Mutational analysis of a minibinder against endoribonuclease YbeY

Target, YbeY from Halonatronomonas betaini: MLNNLIDDERLDSNLLADLKELADNLLLDKSINDAEISITFVGNSKIKELNKTYRDKDEVTDVLSFPIDEELLGEVIISLPRALEQAKDYGHSLRREVGFLMVHGLLHILGYNHKSDADKAEMRKAEEELLEDHGFTR

Starting binder, 70 residues: MSEELEERIEQIKFAIEFWAERVQDSLEDLEDGDIEDLEQIITLLRRIARALKKLRRVEKELEEAEEEEQ

This is the structural model for those sequences.
């Protein structure tokens, strides 16, 4: 389920287990029981390459997501270095930031969007409730 | 409608390409007896096979939508 392509000790086994639990709880909250999701942590160089290939943007981004279907939900790709920068900029922990990015990517795969103000508010509410309920506080 | 299907097709293709690259990388690092690398390759291939099946279904939906416009 979770894949660590960046061998960084700050993404340790305890944090990976907590993130897996958070993802499982999100799926349970949405009544999704027999589904697979793949989550992969990468470096800035790799995610910049992917962003250029898939979105035609030659720049670093924090998360990419690629939905598939109802049983193989898709792939969420997260830059750990970008998450570290964002956690510092926002004044919260790495744990909170990677949890947020994972939930954000998963909700996008499940069909949430943020194109309108109403859609942004709905998505933000779902993100905050899940993170707070499962100990990924600011 | 057909724009949404085209976007879906591109998303599925991108996931397949990502997983295929990981298969290639894992094969380059594979040594005899390293069962964890082989299990990862099998998992990735299973995902690719499922995603290809979904891709074909969405491509057929797009063809039907375009025929309806004729």
């Amino acid at each position: 389920m979770l894949n660590n392509l960046i061998d960084d000790e700050r993404l340790d086994s305890n944090l990976l287990a907590d993130l897996k639990e958070l993802a499982d709880n999100l799926l349970l909250d949405k009544s999704i029981n027999d589904a697979e999701i793949s989550i992969t942590f990468v470096g800035n160089s790799k995610i910049k390459e992917l962003n250029k290939t898939y979105r035609d943007k030659d720049e670093v981004t924090d998360v990419l997501s690629f939905p598939i279907d109802e049983e193989l939900l898709g792939e969420v790709i997260i830059s750990l270095p970008r998450a570290l920068e964002q956690a510092k900029d926002y004044g919260h922990s790495l744990r909170r930031e990677v949890g947020f990015l994972m939930v954000h990517g998963l909700l996008h795969i499940l069909g949430y969007n943020h194109k309108s103000d109403a859609d942004k508010a709905e998505m933000r509410k779902a993100e905050e409730e899940l993170l707070e309920d499962h100990g990924f506080t600011r | 409608m057909s724009e949404e299907l085209e976007e879906r097709i591109e998303q599925i293709k991108f996931a397949i390409e990502f997983w295929a690259e990981r298969v290639q990388d894992s094969l380059e690092d594979l040594e005899d007896g390293d069962i964890e690398d082989l299990e990862q390759i099998i998992t990735l291939l299973r995902r690719i096979a499922r995603a290809l099946k979904k891709l074909r279904r969405v491509e057929k939906e797009l063809e039907e939508a375009e025929e309806e416009e004729q």

The site combines hydrophobic side chains from target strands (V42, F66, I77) and a helix (L50, Y54) with a loop in which I68 and L72 lie among the acidic D69 and E71. Binder helix 1 covers the hydrophobic surface and target E75, while helix 2 presents basic residues to the loop and to target E36. All structures and binding outcomes here are computed predictions, not measurements. Each variant carries binder mutations made on the template, the best design up to that point, and is compared with it.

1. R46I/R50Y/A51I alters helix 2, where R46 forms a salt bridge with target E36, R50 pairs with target D69 and E71, and A51 rests against target I68. The variant scores far below the template. No reliable binding pose is obtained. Removing positive charge opposite an acidic surface is a plausible cause, as is crowding at position 51.

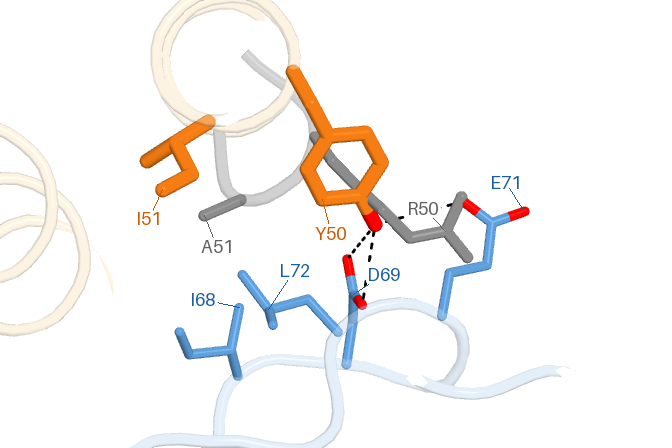
R50Y and A51I near target I68, D69, E71 and L72, with old side chains in gray, new ones in orange and target residues in blue. Only one of the repeated predictions is pictured each time, with dashes for its possible hydrogen bonds; the text follows the consensus of the predictions, so the two can differ.

2. A15L/R22V/R47N replaces A15, which grazes target F66 and I68; R22, hydrogen-bonded to target N3; and R47, which engages target E36, S38 and L72. Predicted binding is essentially unchanged, and the template is kept. L15 fits against target F66, I68 and E75, V22 meets target N3 and L5, and N47 retains only target L72. The added packing may offset the loss of polar bonds and of some packing by binder Q11, I12 and W19.

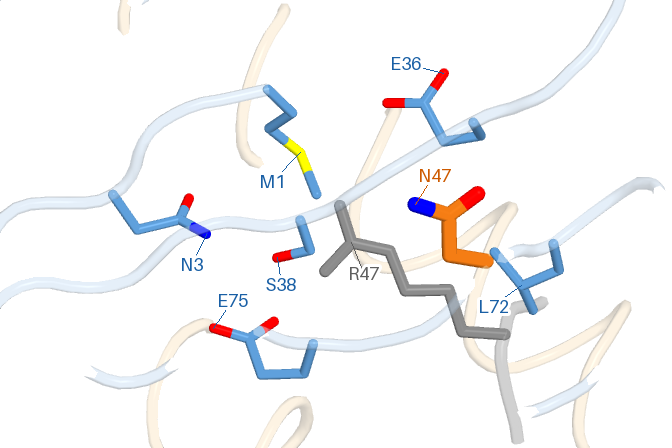
R47N with target E36, S38 and L72.

3. F14V/A51L shrinks a side chain lying against target Y54 and F66 and enlarges one beside target I68. The pair is predicted to weaken binding greatly. The binder cannot be placed with confidence, so lost aromatic packing and crowding at position 51 remain only candidate explanations.

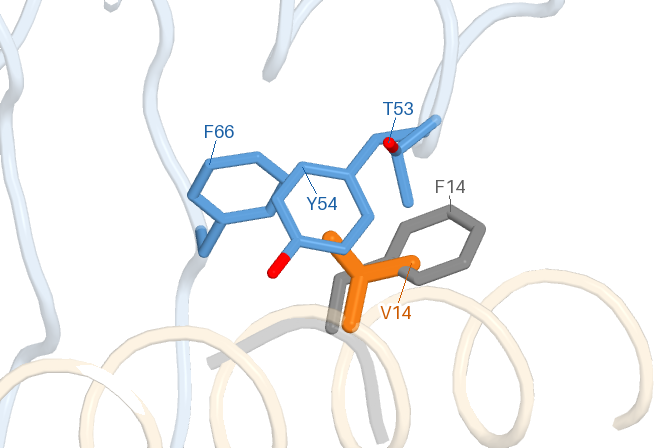
F14V, superposed on the template pose, with target T53, Y54 and F66.

4. R22K/R46E/R50L changes the arginines that bond to target N3, E36 and the D69/E71 pair, respectively. By the score, the variant is far inferior. Its position on the target is uncertain, but E46 would be expected to repel target E36, and leucine cannot replace the salt bridges of R50.

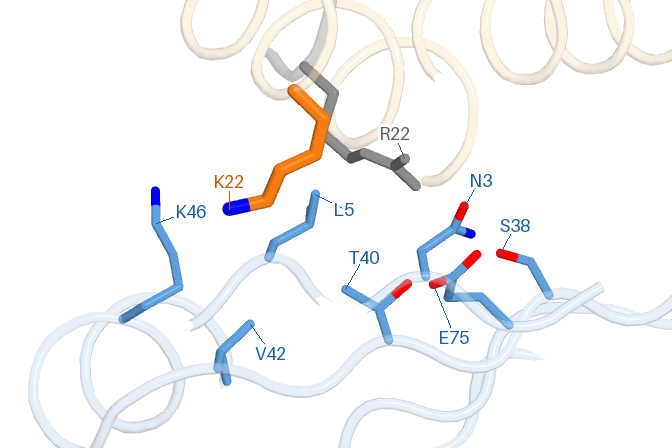
R22K with target N3, L5, T40 and E75.

5. F14L/F18L exchanges two aromatic rings for leucine: F14 contacts target Y54 and F66, and F18 sits among target T40, L50, E75 and I77. A much weaker binder is expected. No dependable complex emerges; the smaller side chains may leave this broad surface underfilled, although their effects cannot be separated.

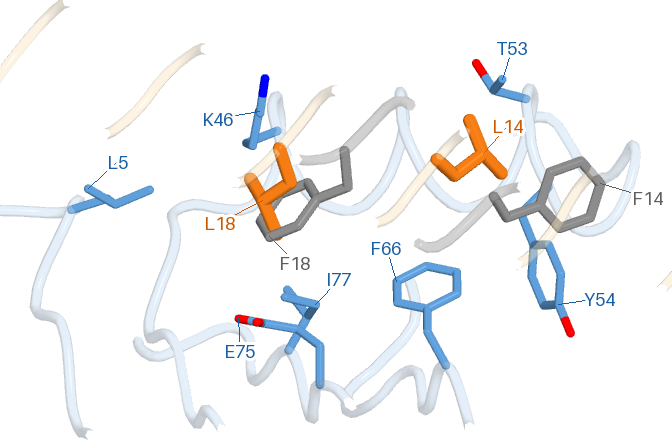
F18L and F14L with target Y54, F66, E75 and I77.

6. A15Y/E21Q/R22F affects the slight contact of A15 with target F66 and I68, the salt bridge from E21 to target K46, and the hydrogen bond from R22 to target N3. The combination scores far below the template. With no trustworthy pose, the cause is unresolved. Tyrosine may be too large where leucine was accommodated, and the lost charge pair may also matter.

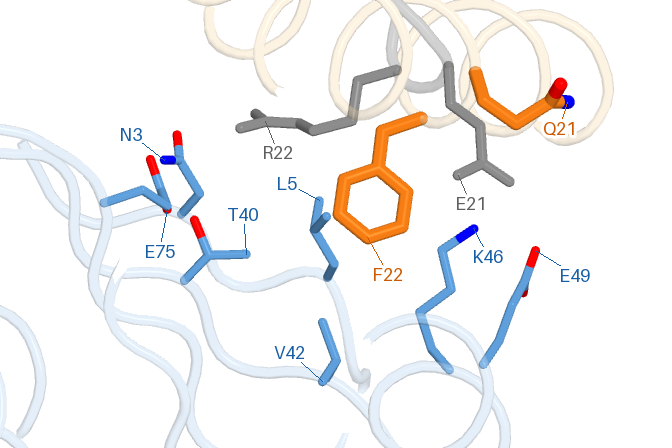
R22F and E21Q with target N3, L5, K46 and E49.

7. E17S/R22K/R46K replaces E17, which has no stable target contact, and the arginines bonded to target N3 and E36. These mutations are predicted to weaken binding. S17 only brushes target Y54, and neither lysine holds a partner. Since variant 2 gives up the R22 hydrogen bond at no net cost, the lost R46 salt bridge is the likelier cause.

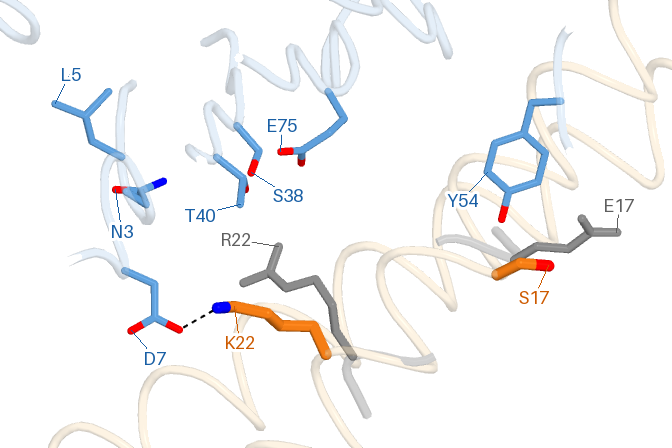
R22K and E17S with target N3, L5 and Y54.

8. R47V/K54F puts hydrophobic residues in place of R47, which contacts target E36, S38 and L72, and K54, which lies along target I68 and D69. The variant is expected to be a far weaker binder. Its binding mode is undefined. R47 is replaceable in variant 2, so the difficulty may lie with phenylalanine at 54, valine's poor fit to a helix, or the combined loss of charge.

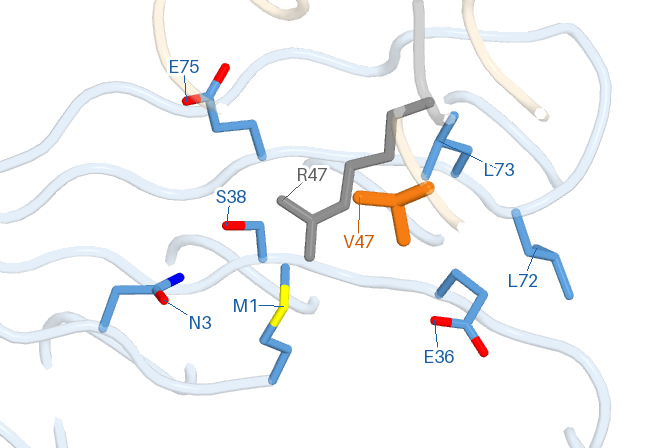
R47V with target E36, S38 and L72.

9. F14T/A15E/A51V changes F14, next to target Y54 and F66, and two alanines near target I68. The result is inferior by the score. No pose is assigned with confidence. Threonine offers less hydrophobic surface, glutamate would bring negative charge near target E75, and valine adds bulk at 51; any of these could contribute.

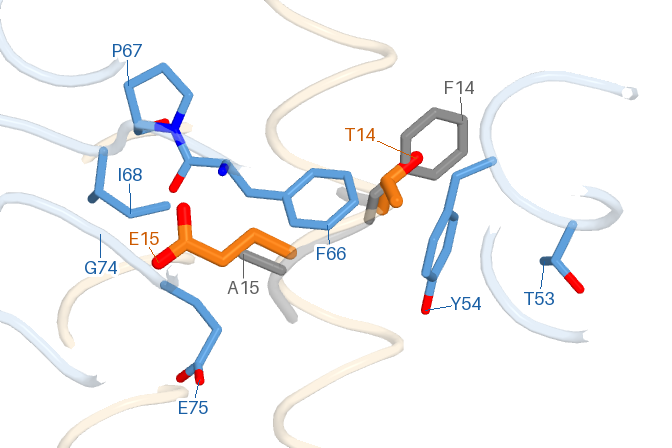
F14T and A15E, overlaid on the template pose, with target Y54, F66, I68 and E75.

10. E17L/A51G mutates the unengaged E17 and removes the methyl group with which A51 touches target I68. The variant scores level with the template, which is retained. Neither new residue makes a persistent contact, while binder T43 now meets target M1. The A51 contact therefore appears to contribute little.

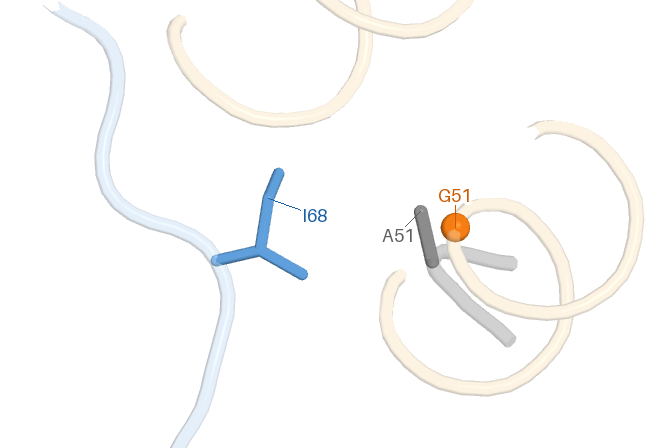
A51G with target I68.

11. R8Q/R50K/K54L replaces R8, hydrogen-bonded to the backbone of target P67 and I68; R50, paired with target D69 and E71; and K54, against target I68 and D69. Binding is predicted to weaken. Q8 bonds only to target I68, K50 forms no salt bridge, and L54 touches only target D69. Binder W19 and A51 also lose packing, consistent with a looser hold on the target loop.

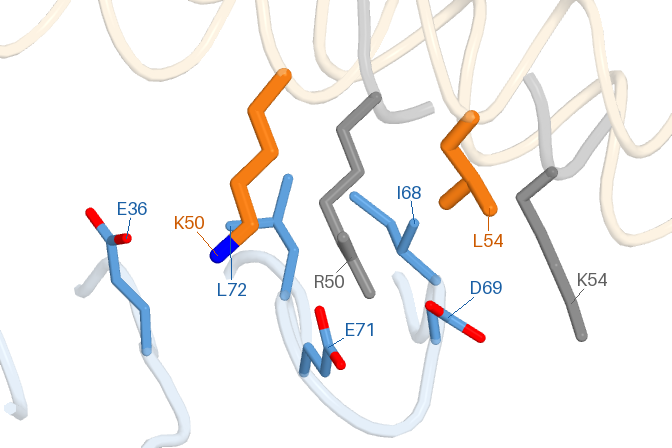
R50K and K54L with target E36, I68, D69 and E71.

12. Q11M/F14I/F18W alters one face of helix 1, where Q11 touches target P67, F14 meets target Y54 and F66, and F18 covers target T40, L50, E75 and I77. The set is predicted to strengthen binding and becomes the template. M11 extends to target Y54 and F66, which I14 still contacts. W18 keeps the partners of F18, adds target L5, V42 and K46, and hydrogen-bonds to target E75. The larger indole ring with its NH donor and the flexible, nonpolar methionine probably suit this surface, but no single mutation can be credited.

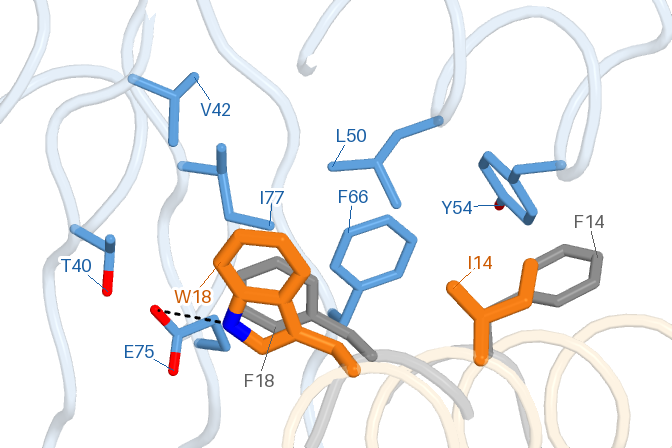
F18W and F14I with target V42, L50, Y54, F66 and E75.

13. R50K/A51V changes the arginine bridging target D69 and E71 and the alanine beside target I68. The variant scores far below the new template. K50 keeps the bridge to target E71 and touches target L73, and V51 still meets target I68. Binder K54 gains salt bridges to target D69 and E71, but W19 loses its packing against target L72 and E75. Extra bulk at 51 and lysine's shorter reach may shift how helix 2 sits on the loop, at the expense of W19.

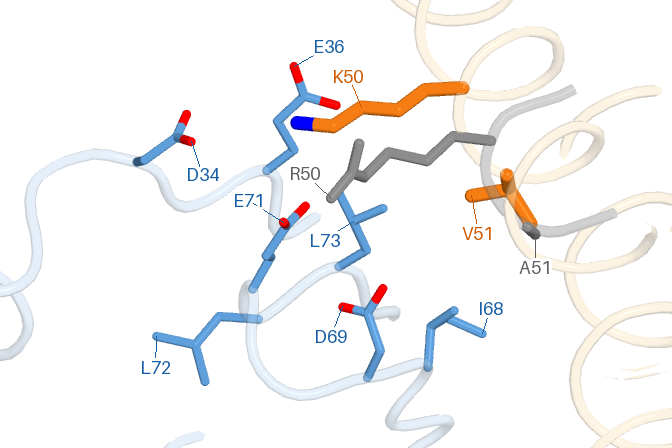
R50K and A51V with target I68, D69, E71, L72 and L73.

14. R8H/R57K replaces R8, which in this template bonds only to the backbone of target I68, and R57, which has no lasting target contact. The variant is superior by the score and is carried forward as the template. H8 hydrogen-bonds to the backbone of target P67 and I68 and rests against the proline, whereas K57 remains unengaged. The contacts suggest a benefit from the compact histidine ring, although it is not tested alone.

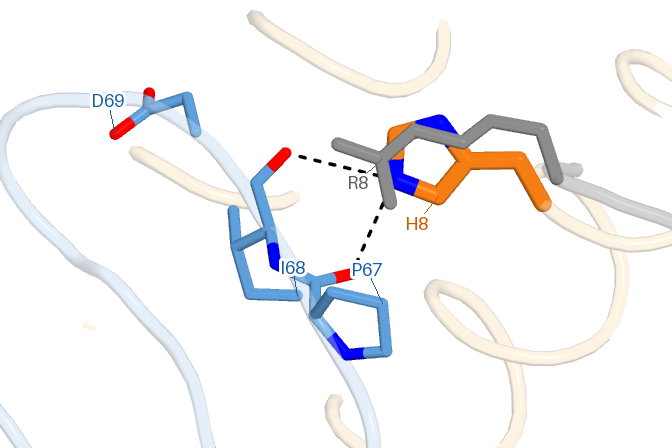
R8H with target P67, I68 and D69.

15. E7L/W19Y mutates E7, now hydrogen-bonded to target Y54, and W19, which lies against target I68, L72 and E75 and hydrogen-bonds to the last. A large weakening of binding is predicted. L7 scarcely reaches target Y54 and D56. Y19 keeps the hydrogen bond but loses target L72, and binder I12 parts from target I68. New contacts by binder A15, R50 and K54 apparently fail to compensate for the smaller ring, the lost E7 bond, or both.

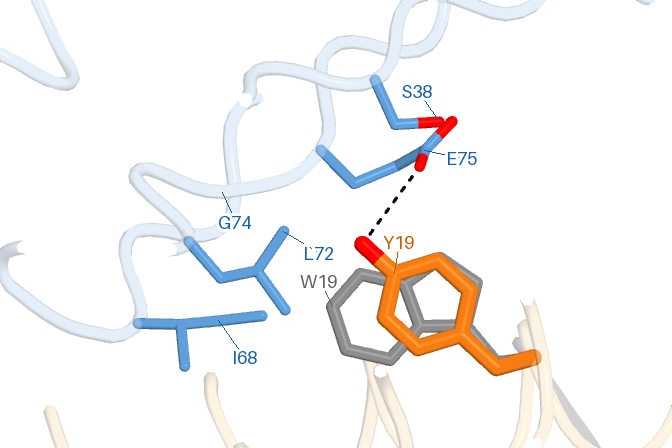
W19Y with target I68, L72 and E75.

16. H8W/R47K exchanges the histidine at target P67 and I68 and the arginine at target E36, S38 and L72. This variant scores below the template. K47 preserves the arginine's interactions. W8 keeps the backbone hydrogen bonds but no longer packs against target P67, and binder I14 loses target Y54. Tryptophan may be too bulky to sit closely at position 8.

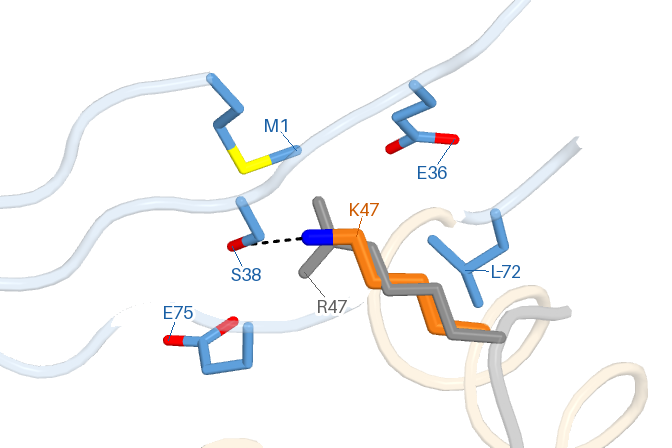
R47K with target E36, S38 and L72.

17. W18F/W19Y reduces the size of both tryptophans that hydrogen-bond to target E75 and cover the surrounding hydrophobic surface. The variant is expected to be a weaker binder. F18 loses that bond and target L5, while Y19 keeps its bond but again loses target L72. Binder I12 leaves target I68, and R50 trades its bridge to target D69 for one to E36. The smaller rings probably cover the site less completely.

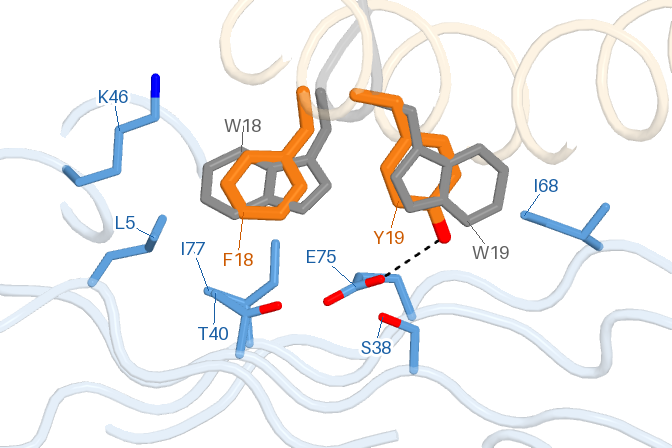
W18F and W19Y with target L5, T40, I68, E75 and I77.

The best design overall is variant 14, which carries R8H/Q11M/F14I/F18W/R57K. It scores far above the starting binder, and its interface is predicted with confidence.

Final binder: MSEELEEHIEMIKIAIEWWAERVQDSLEDLEDGDIEDLEQIITLLRRIARALKKLRKVEKELEEAEEEEQ

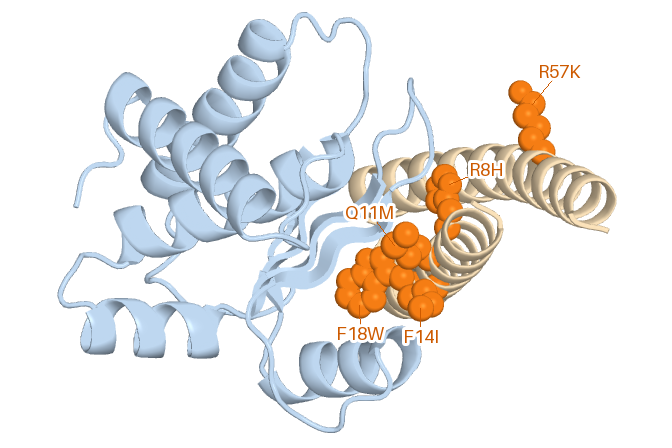
The final complex, with the target in pale blue, the binder in pale orange and the side chains that differ from the start as orange spheres.

On binder helix 1, the predictions favor broad hydrophobic coverage combined with hydrogen bonds. Tryptophans at 18 and 19 both bond to target E75, the first spreading over target L5, V42, L50 and I77 and the second over target I68 and L72. Methionine at 11 and isoleucine at 14 cover target Y54 and F66, and histidine at 8 fits the backbone at target P67 and I68. At the edges, binder E7 and E21 pair with target Y54 and K46. Binder positions 15, 17 and 22 accept aliphatic residues in some combinations, without a net gain.

On helix 2, the predictions favor positive charge facing target E36, D69 and E71, particularly arginine at 46 and 50, together with lysine at 54 and a small residue, alanine or glycine, at 51. Position 47 appears more tolerant. Because every variant combines mutations, these preferences are inferred. On that basis, the changes to avoid are neutralizing or reversing the charge at 46 and 50, substituting lysine for those arginines, enlarging residue 51, and shrinking the rings at 18 and 19.